A tryptophan near the start of the target's chain lays its broad indole ring against the binder, at a largely helical site rich in tryptophan and arginine. The target is a TPM domain-containing protein from Neisseriales, possibly just one domain of it, and the design is an 86-residue minibinder. Every structure and binding effect here is a computer prediction, not a measurement.

Target sequence: MNRWQRAWRHLCSTGWQARRQFPAAQLKRLERQIAESERAHRGQLRFVVESALDWRAAWRGMSARERALQWFGELRVWDTEDNTGVLVYLLLAERRIEIVADRGIHRLAPAGEWAGICADMQRAFAAGAHVEGLESGLRRIHALLLAHAPRNGEPFVNELPDQVVVR

Starting binder: GLQEIRNYKRFLAMAERAYHERGLPKERILAAFEFMGRELPDDFTEEQLAELDRIVREARRPGADMDVFFRRMARLLSRVERRLAQ

The predicted pose of the binder on its target:
Amino acid sequence: MNRWQRAWRHLCSTGWQARRQFPAAQLKRLERQIAESERAHRGQLRFVVESALDWRAAWRGMSARERALQWFGELRVWDTEDNTGVLVYLLLAERRIEIVADRGIHRLAPAGEWAGICADMQRAFAAGAHVEGLESGLRRIHALLLAHAPRNGEPFVNELPDQVVVR
Amino acid sequence: GLQEIRNYKRFLAMAERAYHERGLPKERILAAFEFMGRELPDDFTEEQLAELDRIVREARRPGADMDVFFRRMARLLSRVERRLAQ
Repeated sequence: MNRWQRAWRHLCSTGWQARRQFPAAQLKRLERQIAESERAHRGQLRFVVESALDWRAAWRGMSARERALQWFGELRVWDTEDNTGVLVYLLLAERRIEIVADRGIHRLAPAGEWAGICADMQRAFAAGAHVEGLESGLRRIHALLLAHAPRNGEPFVNELPDQVVVR
Repeated sequence: GLQEIRNYKRFLAMAERAYHERGLPKERILAAFEFMGRELPDDFTEEQLAELDRIVREARRPGADMDVFFRRMARLLSRVERRLAQ
């Protein structure tokens, strides 16, 4: 895809597409699932759904990974006591998933397990199963975090907001 | 070069279709053409860049006919293409 085609794709995308594919009731359900998941493990989960990049940034070659790292910083996903933040970023215009885990979580599982979760979500989005893809990814991330970073009797402290960001 | 101008012409055709068929807002279209003209200045003469700026500026006026914009931009890009092909 050349820079003209990429810019076109992002220029034609609107925030309405994200709102239509992620209705409020389904977002609220996902947010409850995030909150419930965090009670069982030490991870702090943030989900971002973005319709498109700034089309100028797309023209200039910004990757979905670079954008996910911007969101990680902007939402202060790094701001946890034990570096346990995990960002799940969906870029709808390119049907791309990025998972950015802070260092207290990232090294707890083999890189292949993270990549496998991302690939499964990617396949669901390619098939148009957007909300189901996020819910499935959350279940996979939950299982990974429960296995490697369980909450062992310590009081739950919610360090990051659980609401899904939709742009 | 020649390929970038041909891609620009394809982009113009897609924008015209999206404007009429899908209601793509004119401000988004005009912003794109203004931006891309600045990203490819070496393919245009100074006079052609000034013409591009005039075409965009005129299309931004309230009540401007976007079909005039599409025609003038198509003529400009065709002239740029012919110049580069020589």

That tryptophan is the target's Trp4. The binder's first helix runs along it and the target's Trp8, while its second helix meets the target's Leu11, Trp55, Arg56, Trp59 and Arg60. Each candidate makes substitutions in the best design so far and is compared with it.

Problem: p.Met36Phe, in the second helix: keep or toss?

Solution: Keep; predicted binding improves. Methionine packs against the target's Trp4 and Trp59, and phenylalanine reaches Trp55 as well. A rigid aromatic ring probably fills the space among these indoles better than a flexible chain. This becomes the best design so far.

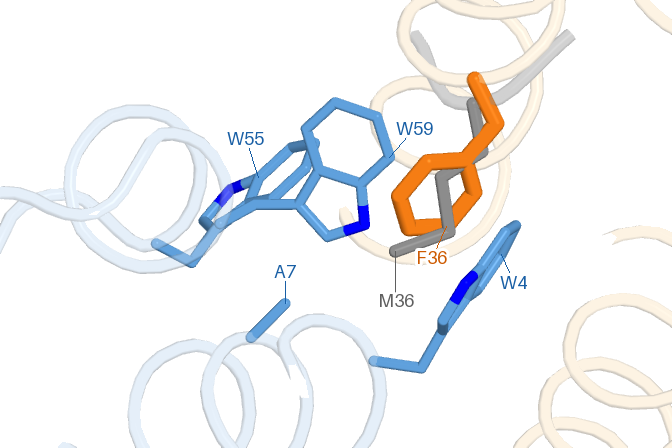
The p.Met36Phe substitution near target Trp4, Trp55 and Trp59, with the old side chain gray, the new one orange and target residues blue. Dashes in these pictures mark polar contacts in a single prediction; the description keeps to bonds found in a majority of the models.

Problem: A quick check on p.Phe36Trp: gain, loss or wash?

Solution: A predicted loss. Tryptophan still touches the target's Trp4 and Trp59 but misses Trp55. The larger double ring may be too bulky to settle into the same space, so Phe36 stays.

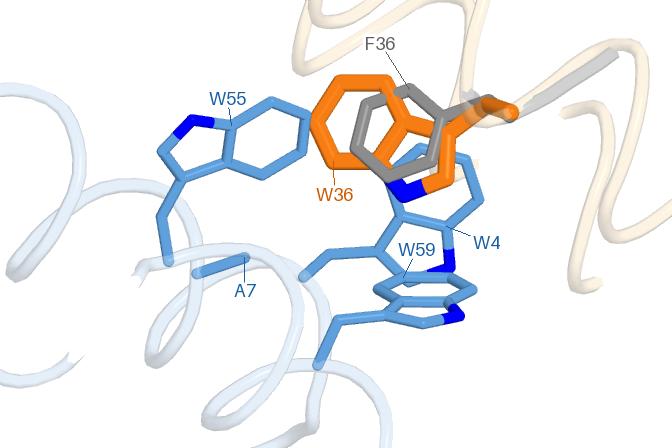
The p.Phe36Trp substitution near target Trp4, Trp55 and Trp59.

Problem: If you tried p.Ala15Lys with p.Arg22Leu, both in the first helix, what would you anticipate?

Solution: A steep decline in predicted binding, with no reliable model of the complex. Ala15 lies against the target's Trp8, while Arg22 only grazes Trp8 and Cys12. A long, charged lysine may not fit where a methyl group does, though either change could be responsible. Both are dropped.

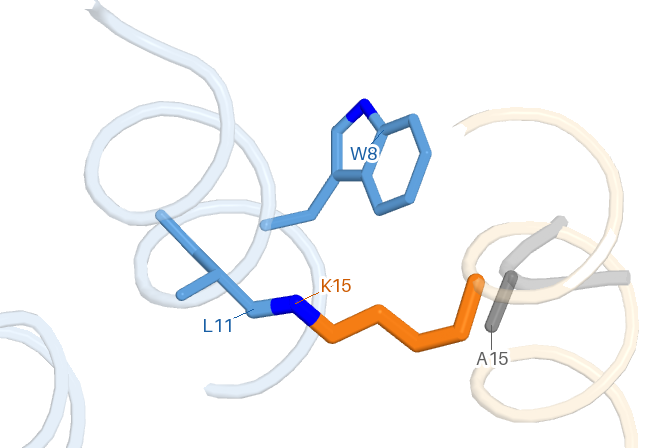
The p.Ala15Lys substitution near target Trp8 and Leu11.

Problem: Does p.Arg28Met with p.Glu39Tyr undermine what the second helix already does?

Solution: Yes, severely, by prediction. Methionine keeps Arg28's packing on the target's Leu11 but loses the hydrogen bond to its backbone. Tyrosine packs on the target's Trp59 and Arg60 without glutamate's salt bridge, and the binder's Phe35 loses touch with Arg60. The missing hydrogen bond or crowding by tyrosine could be the cause, and neither substitution is kept.

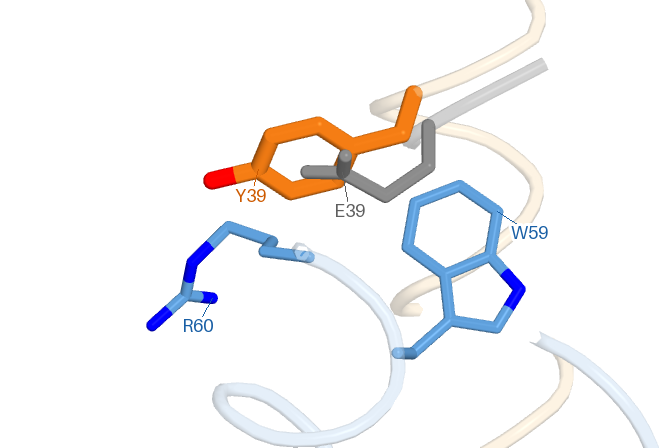
The p.Glu39Tyr substitution near target Trp59 and Arg60.

Problem: Can you tell whether p.Glu39Leu with p.Leu40Ser damages the interface?

Solution: Yes, binding is expected to suffer greatly, and the binder sits differently. Leu39 gives up the salt bridge to the target's Arg60, packs on Trp4 and Trp59, and forms a backbone hydrogen bond to Trp59. In the adjoining binder loop, Leu40 covers both those rings, whereas small, polar serine only brushes Trp59. Losing that hydrophobic cover is a plausible cause, though unproven. The pair is discarded.

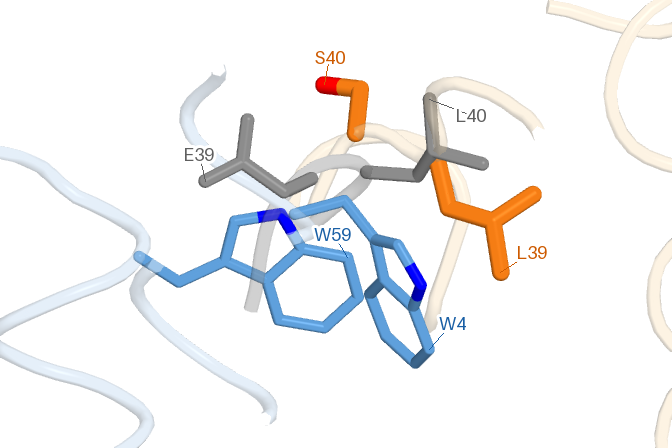
The p.Glu39Leu and p.Leu40Ser substitutions near target Trp4 and Trp59, with the old binder laid onto the new pose.

Problem: How would you classify p.Phe11Val with p.Phe35Val: enhancing, neutral or detrimental?

Solution: Strongly detrimental in the prediction, which finds no convincing placement for the binder. Phe11, in the first helix, spans the target's Trp4 and Trp8; Phe35, in the second, meets Trp55, Arg56, Trp59 and Arg60. Valine is hydrophobic too, but probably too short to replace these rings, and it favors helices less. The blame cannot be divided, and both phenylalanines stay.

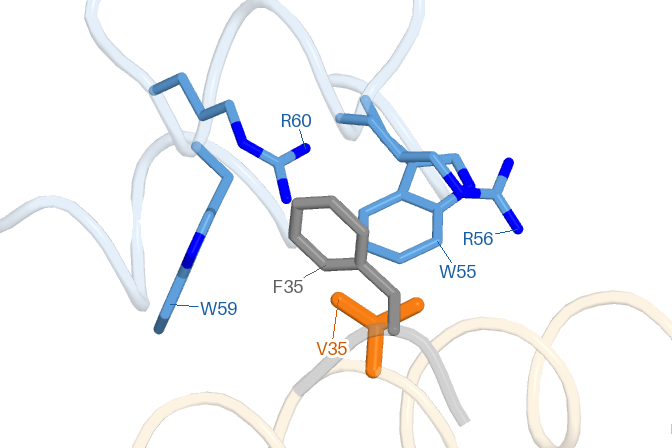
The p.Phe35Val substitution near target Trp55, Arg56, Trp59 and Arg60.

Problem: p.Glu4Met with p.Ala32Tyr: keep or toss?

Solution: Toss; predicted binding is far worse, and the binder's position becomes uncertain. Glu4, early in the first helix, makes a salt bridge to the target's Arg3 and a hydrogen bond to Trp4, which methionine is ill equipped to replace. Ala32, in the second helix, rests on the target's Trp55, where tyrosine may lack room. Either could explain the drop.

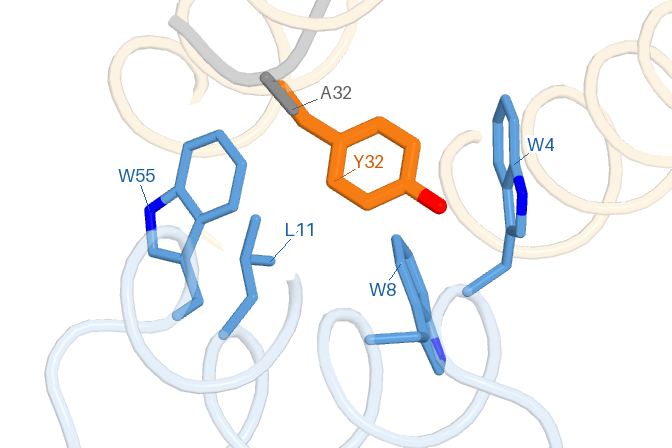
The p.Ala32Tyr substitution near target Trp4, Trp8, Leu11 and Trp55.

Problem: Is p.Phe11Trp a gain, a loss or a wash?

Solution: A predicted wash. Tryptophan preserves the packing on the target's Trp4 and Trp8, reaches Leu11, and hydrogen-bonds to the backbone of Trp4. These additions bring no clear benefit, perhaps because phenylalanine already covers the useful surface. Phe11 remains.

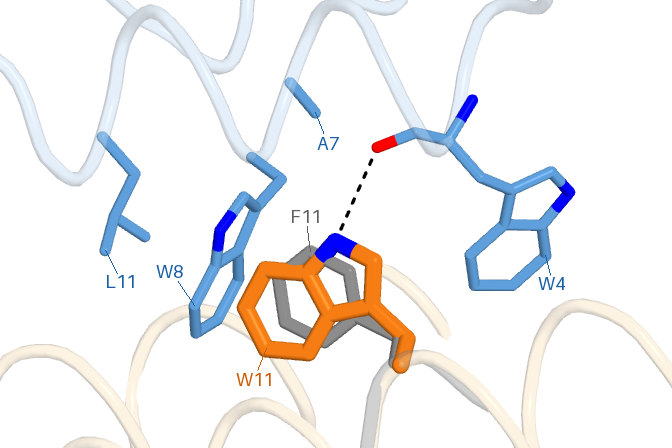
The p.Phe11Trp substitution near target Trp4, Ala7, Trp8 and Leu11.

Problem: What would you expect from p.Ala32Phe alone?

Solution: A decline in modelled binding. Alanine touches just the target's Trp55; phenylalanine adds Ala7, Trp8 and Leu11, and the binder's Phe11 now meets the target's Gln5. More contact need not mean better fit, and the ring may be wedging into an already snug space. Ala32 stays.

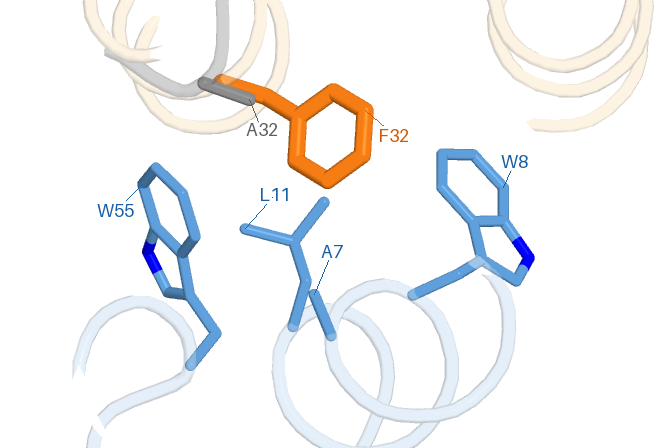
The p.Ala32Phe substitution near target Ala7, Trp8, Leu11 and Trp55.

Problem: Does p.Glu39Ala undermine the best design so far?

Solution: No, it is predicted to keep pace. Alanine still packs on the target's Trp59 but loses the salt bridge to Arg60. That bridge apparently contributes little, so its loss alone is unlikely to explain the earlier declines involving this position. With nothing gained, Glu39 is retained.

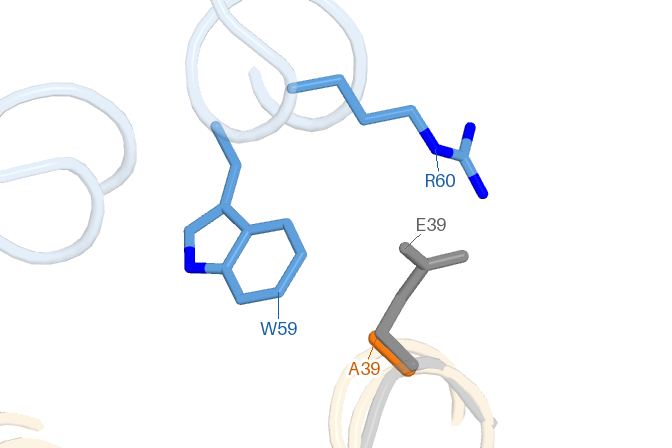
The p.Glu39Ala substitution near target Trp59 and Arg60.

Problem: Would you say p.Glu4Asp with p.Phe35Leu harms the interface?

Solution: Yes, the computed harm is large, and no dependable bound arrangement emerges. Aspartate shortens the acid that reaches the target's Arg3 and Trp4. Leucine removes the flat ring lying against the target's Trp55, Arg56, Trp59 and Arg60. Both changes look conservative, and this candidate alone cannot tell them apart. Neither goes forward.

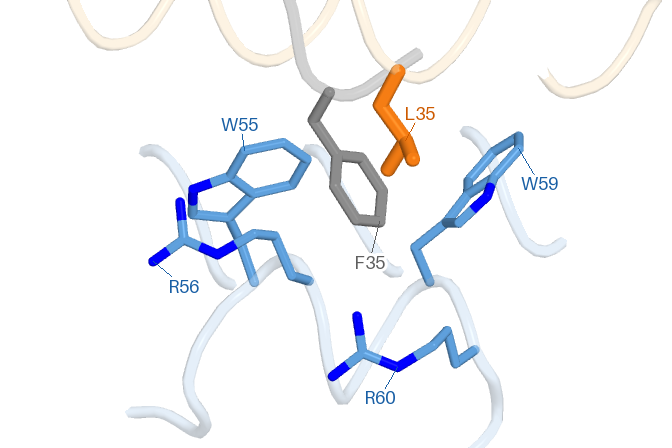
The p.Phe35Leu substitution near target Trp55, Arg56, Trp59 and Arg60.

Problem: Is p.Tyr8Val, in the first helix, enhancing, neutral or detrimental?

Solution: Neutral for predicted affinity. Valine packs on the target's Trp4 as tyrosine does, suggesting that a ring is optional here. Elsewhere, the binder's Leu24 gains the target's Leu11, while Phe11 slips off Trp4 and Phe36 off Trp55, without evident net cost. The substitution is not adopted.

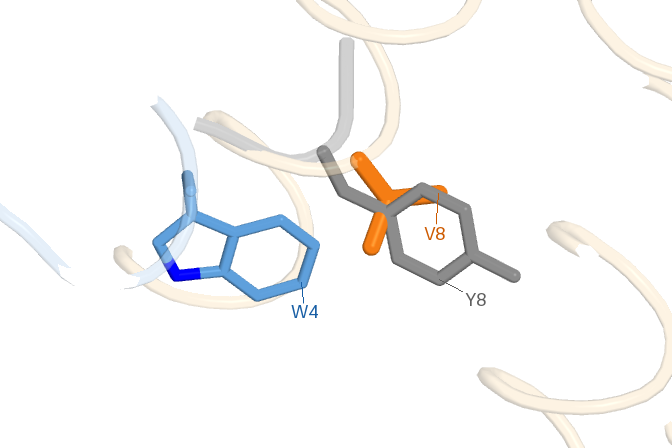
The p.Tyr8Val substitution near target Trp4.

Problem: p.Tyr8Met with p.Asp53Leu: keep or toss?

Solution: Keep; modelled binding improves. Methionine continues to pack on the target's Trp4, while position 53, in the third helix, has no lasting target contact before or after. New packing appears between binder Glu4 and target Trp4, binder Phe11 and target Ala7, and binder Leu24 and target Leu11. Flexible methionine may let its neighbors settle closer, or leucine may steady the fold; the credit belongs to the pair. Both join Phe36 in the best design so far.

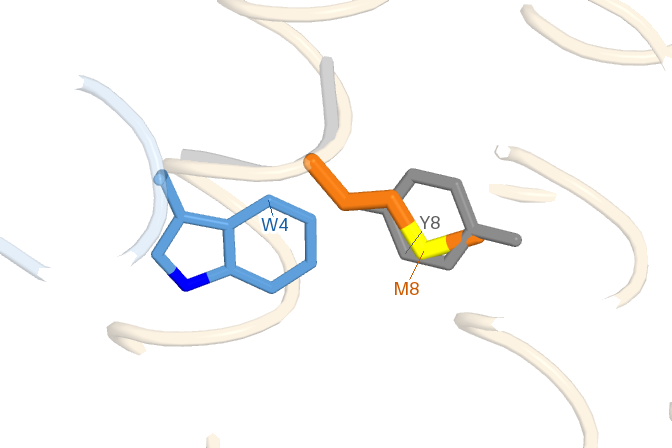
The p.Tyr8Met substitution near target Trp4.

Problem: Gain, loss or wash for p.Glu4Asp with p.Ala31Asp?

Solution: A wash, as computed. Asp4 preserves the salt bridge to the target's Arg3, along with the hydrogen bond and packing to Trp4. Position 31, in the second helix, goes from skimming the target's Trp55 to skimming Arg56 too. Since Asp4 is tolerated here, p.Phe35Leu becomes the likelier cause of the earlier collapse, although the background differs. Neither aspartate is kept.

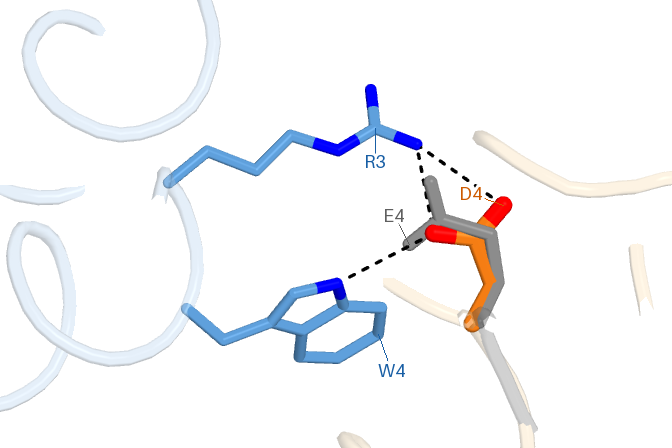
The p.Glu4Asp substitution near target Arg3 and Trp4.

Problem: If you tried p.Arg57Ala, what would you anticipate?

Solution: Essentially no change in predicted binding. Neither side chain at this third-helix position makes sustained contact with the target, so there is presumably little to lose or gain. Arg57 stays.

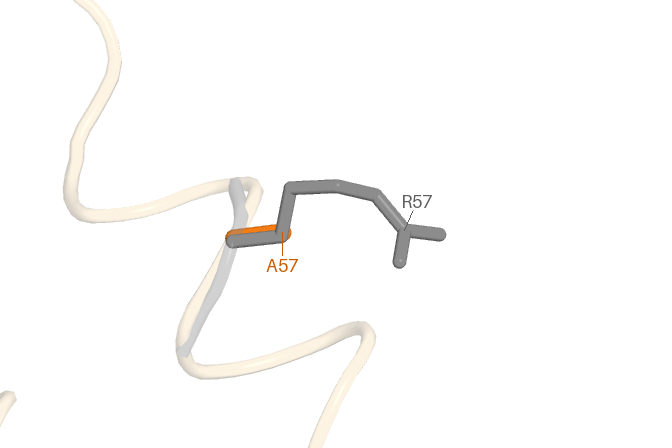
The p.Arg57Ala substitution, with no target residue close enough to be drawn.

Problem: Does p.Glu4Val with p.Ala18Asn undermine what the first helix does well?

Solution: Yes, predicted binding weakens. Valine packs on the target's Trp4 but loses both the hydrogen bond to it and the salt bridge to Arg3. Asparagine still touches the target's Trp8, though it is more polar than alanine and less suited to a helix. The binder's Phe11 also loses the target's Trp4 and Ala7. Either substitution may contribute, and both are dropped.

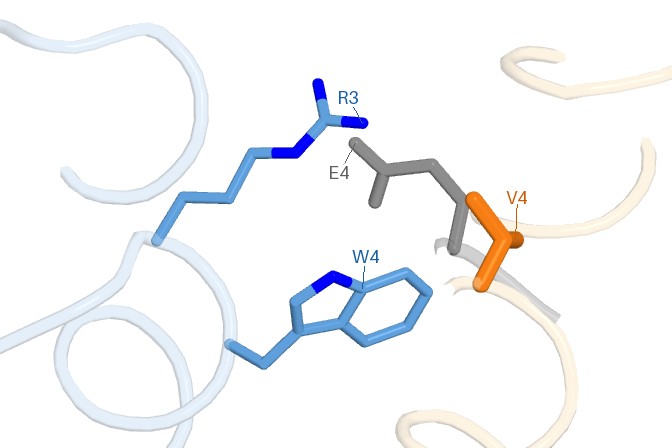
The p.Glu4Val substitution near target Arg3 and Trp4.

The best design overall carries p.Tyr8Met, p.Met36Phe and p.Asp53Leu. It is predicted to bind far better than the starting design, and its interface is modelled with confidence.

Final binder: GLQEIRNMKRFLAMAERAYHERGLPKERILAAFEFFGRELPDDFTEEQLAELLRIVREARRPGADMDVFFRRMARLLSRVERRLAQ

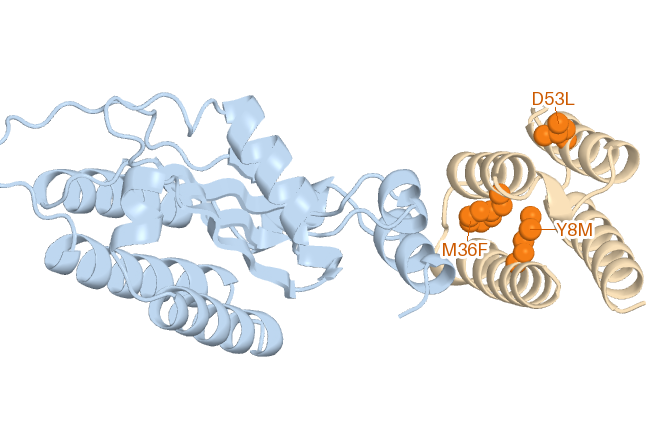
The whole final complex, with the target pale blue, the binder pale orange and the side chains that differ from the start as orange spheres.

What does this target want? The predictions favor well-fitted hydrophobic cover for its tryptophans. The clearest case is binder position 36, where phenylalanine beats both methionine and tryptophan among the target's Trp4, Trp55 and Trp59. They also favor phenylalanine at 35 and accept either phenylalanine or tryptophan at 11. Methionine at 8 helps in combination with leucine at 53, while position 32 does better with alanine than with a ring.

Paired substitutions give weaker grounds for keeping an acid at binder position 4 facing the target's Arg3, alanines at 15 and 18 against Trp8, arginine at 28 for the backbone of Leu11, and leucine at 40 over Trp4 and Trp59. The salt bridge from binder position 39 looks dispensable. Above all, the predictions favor avoiding extra bulk in snug spaces and leaving the central aromatic rings in place.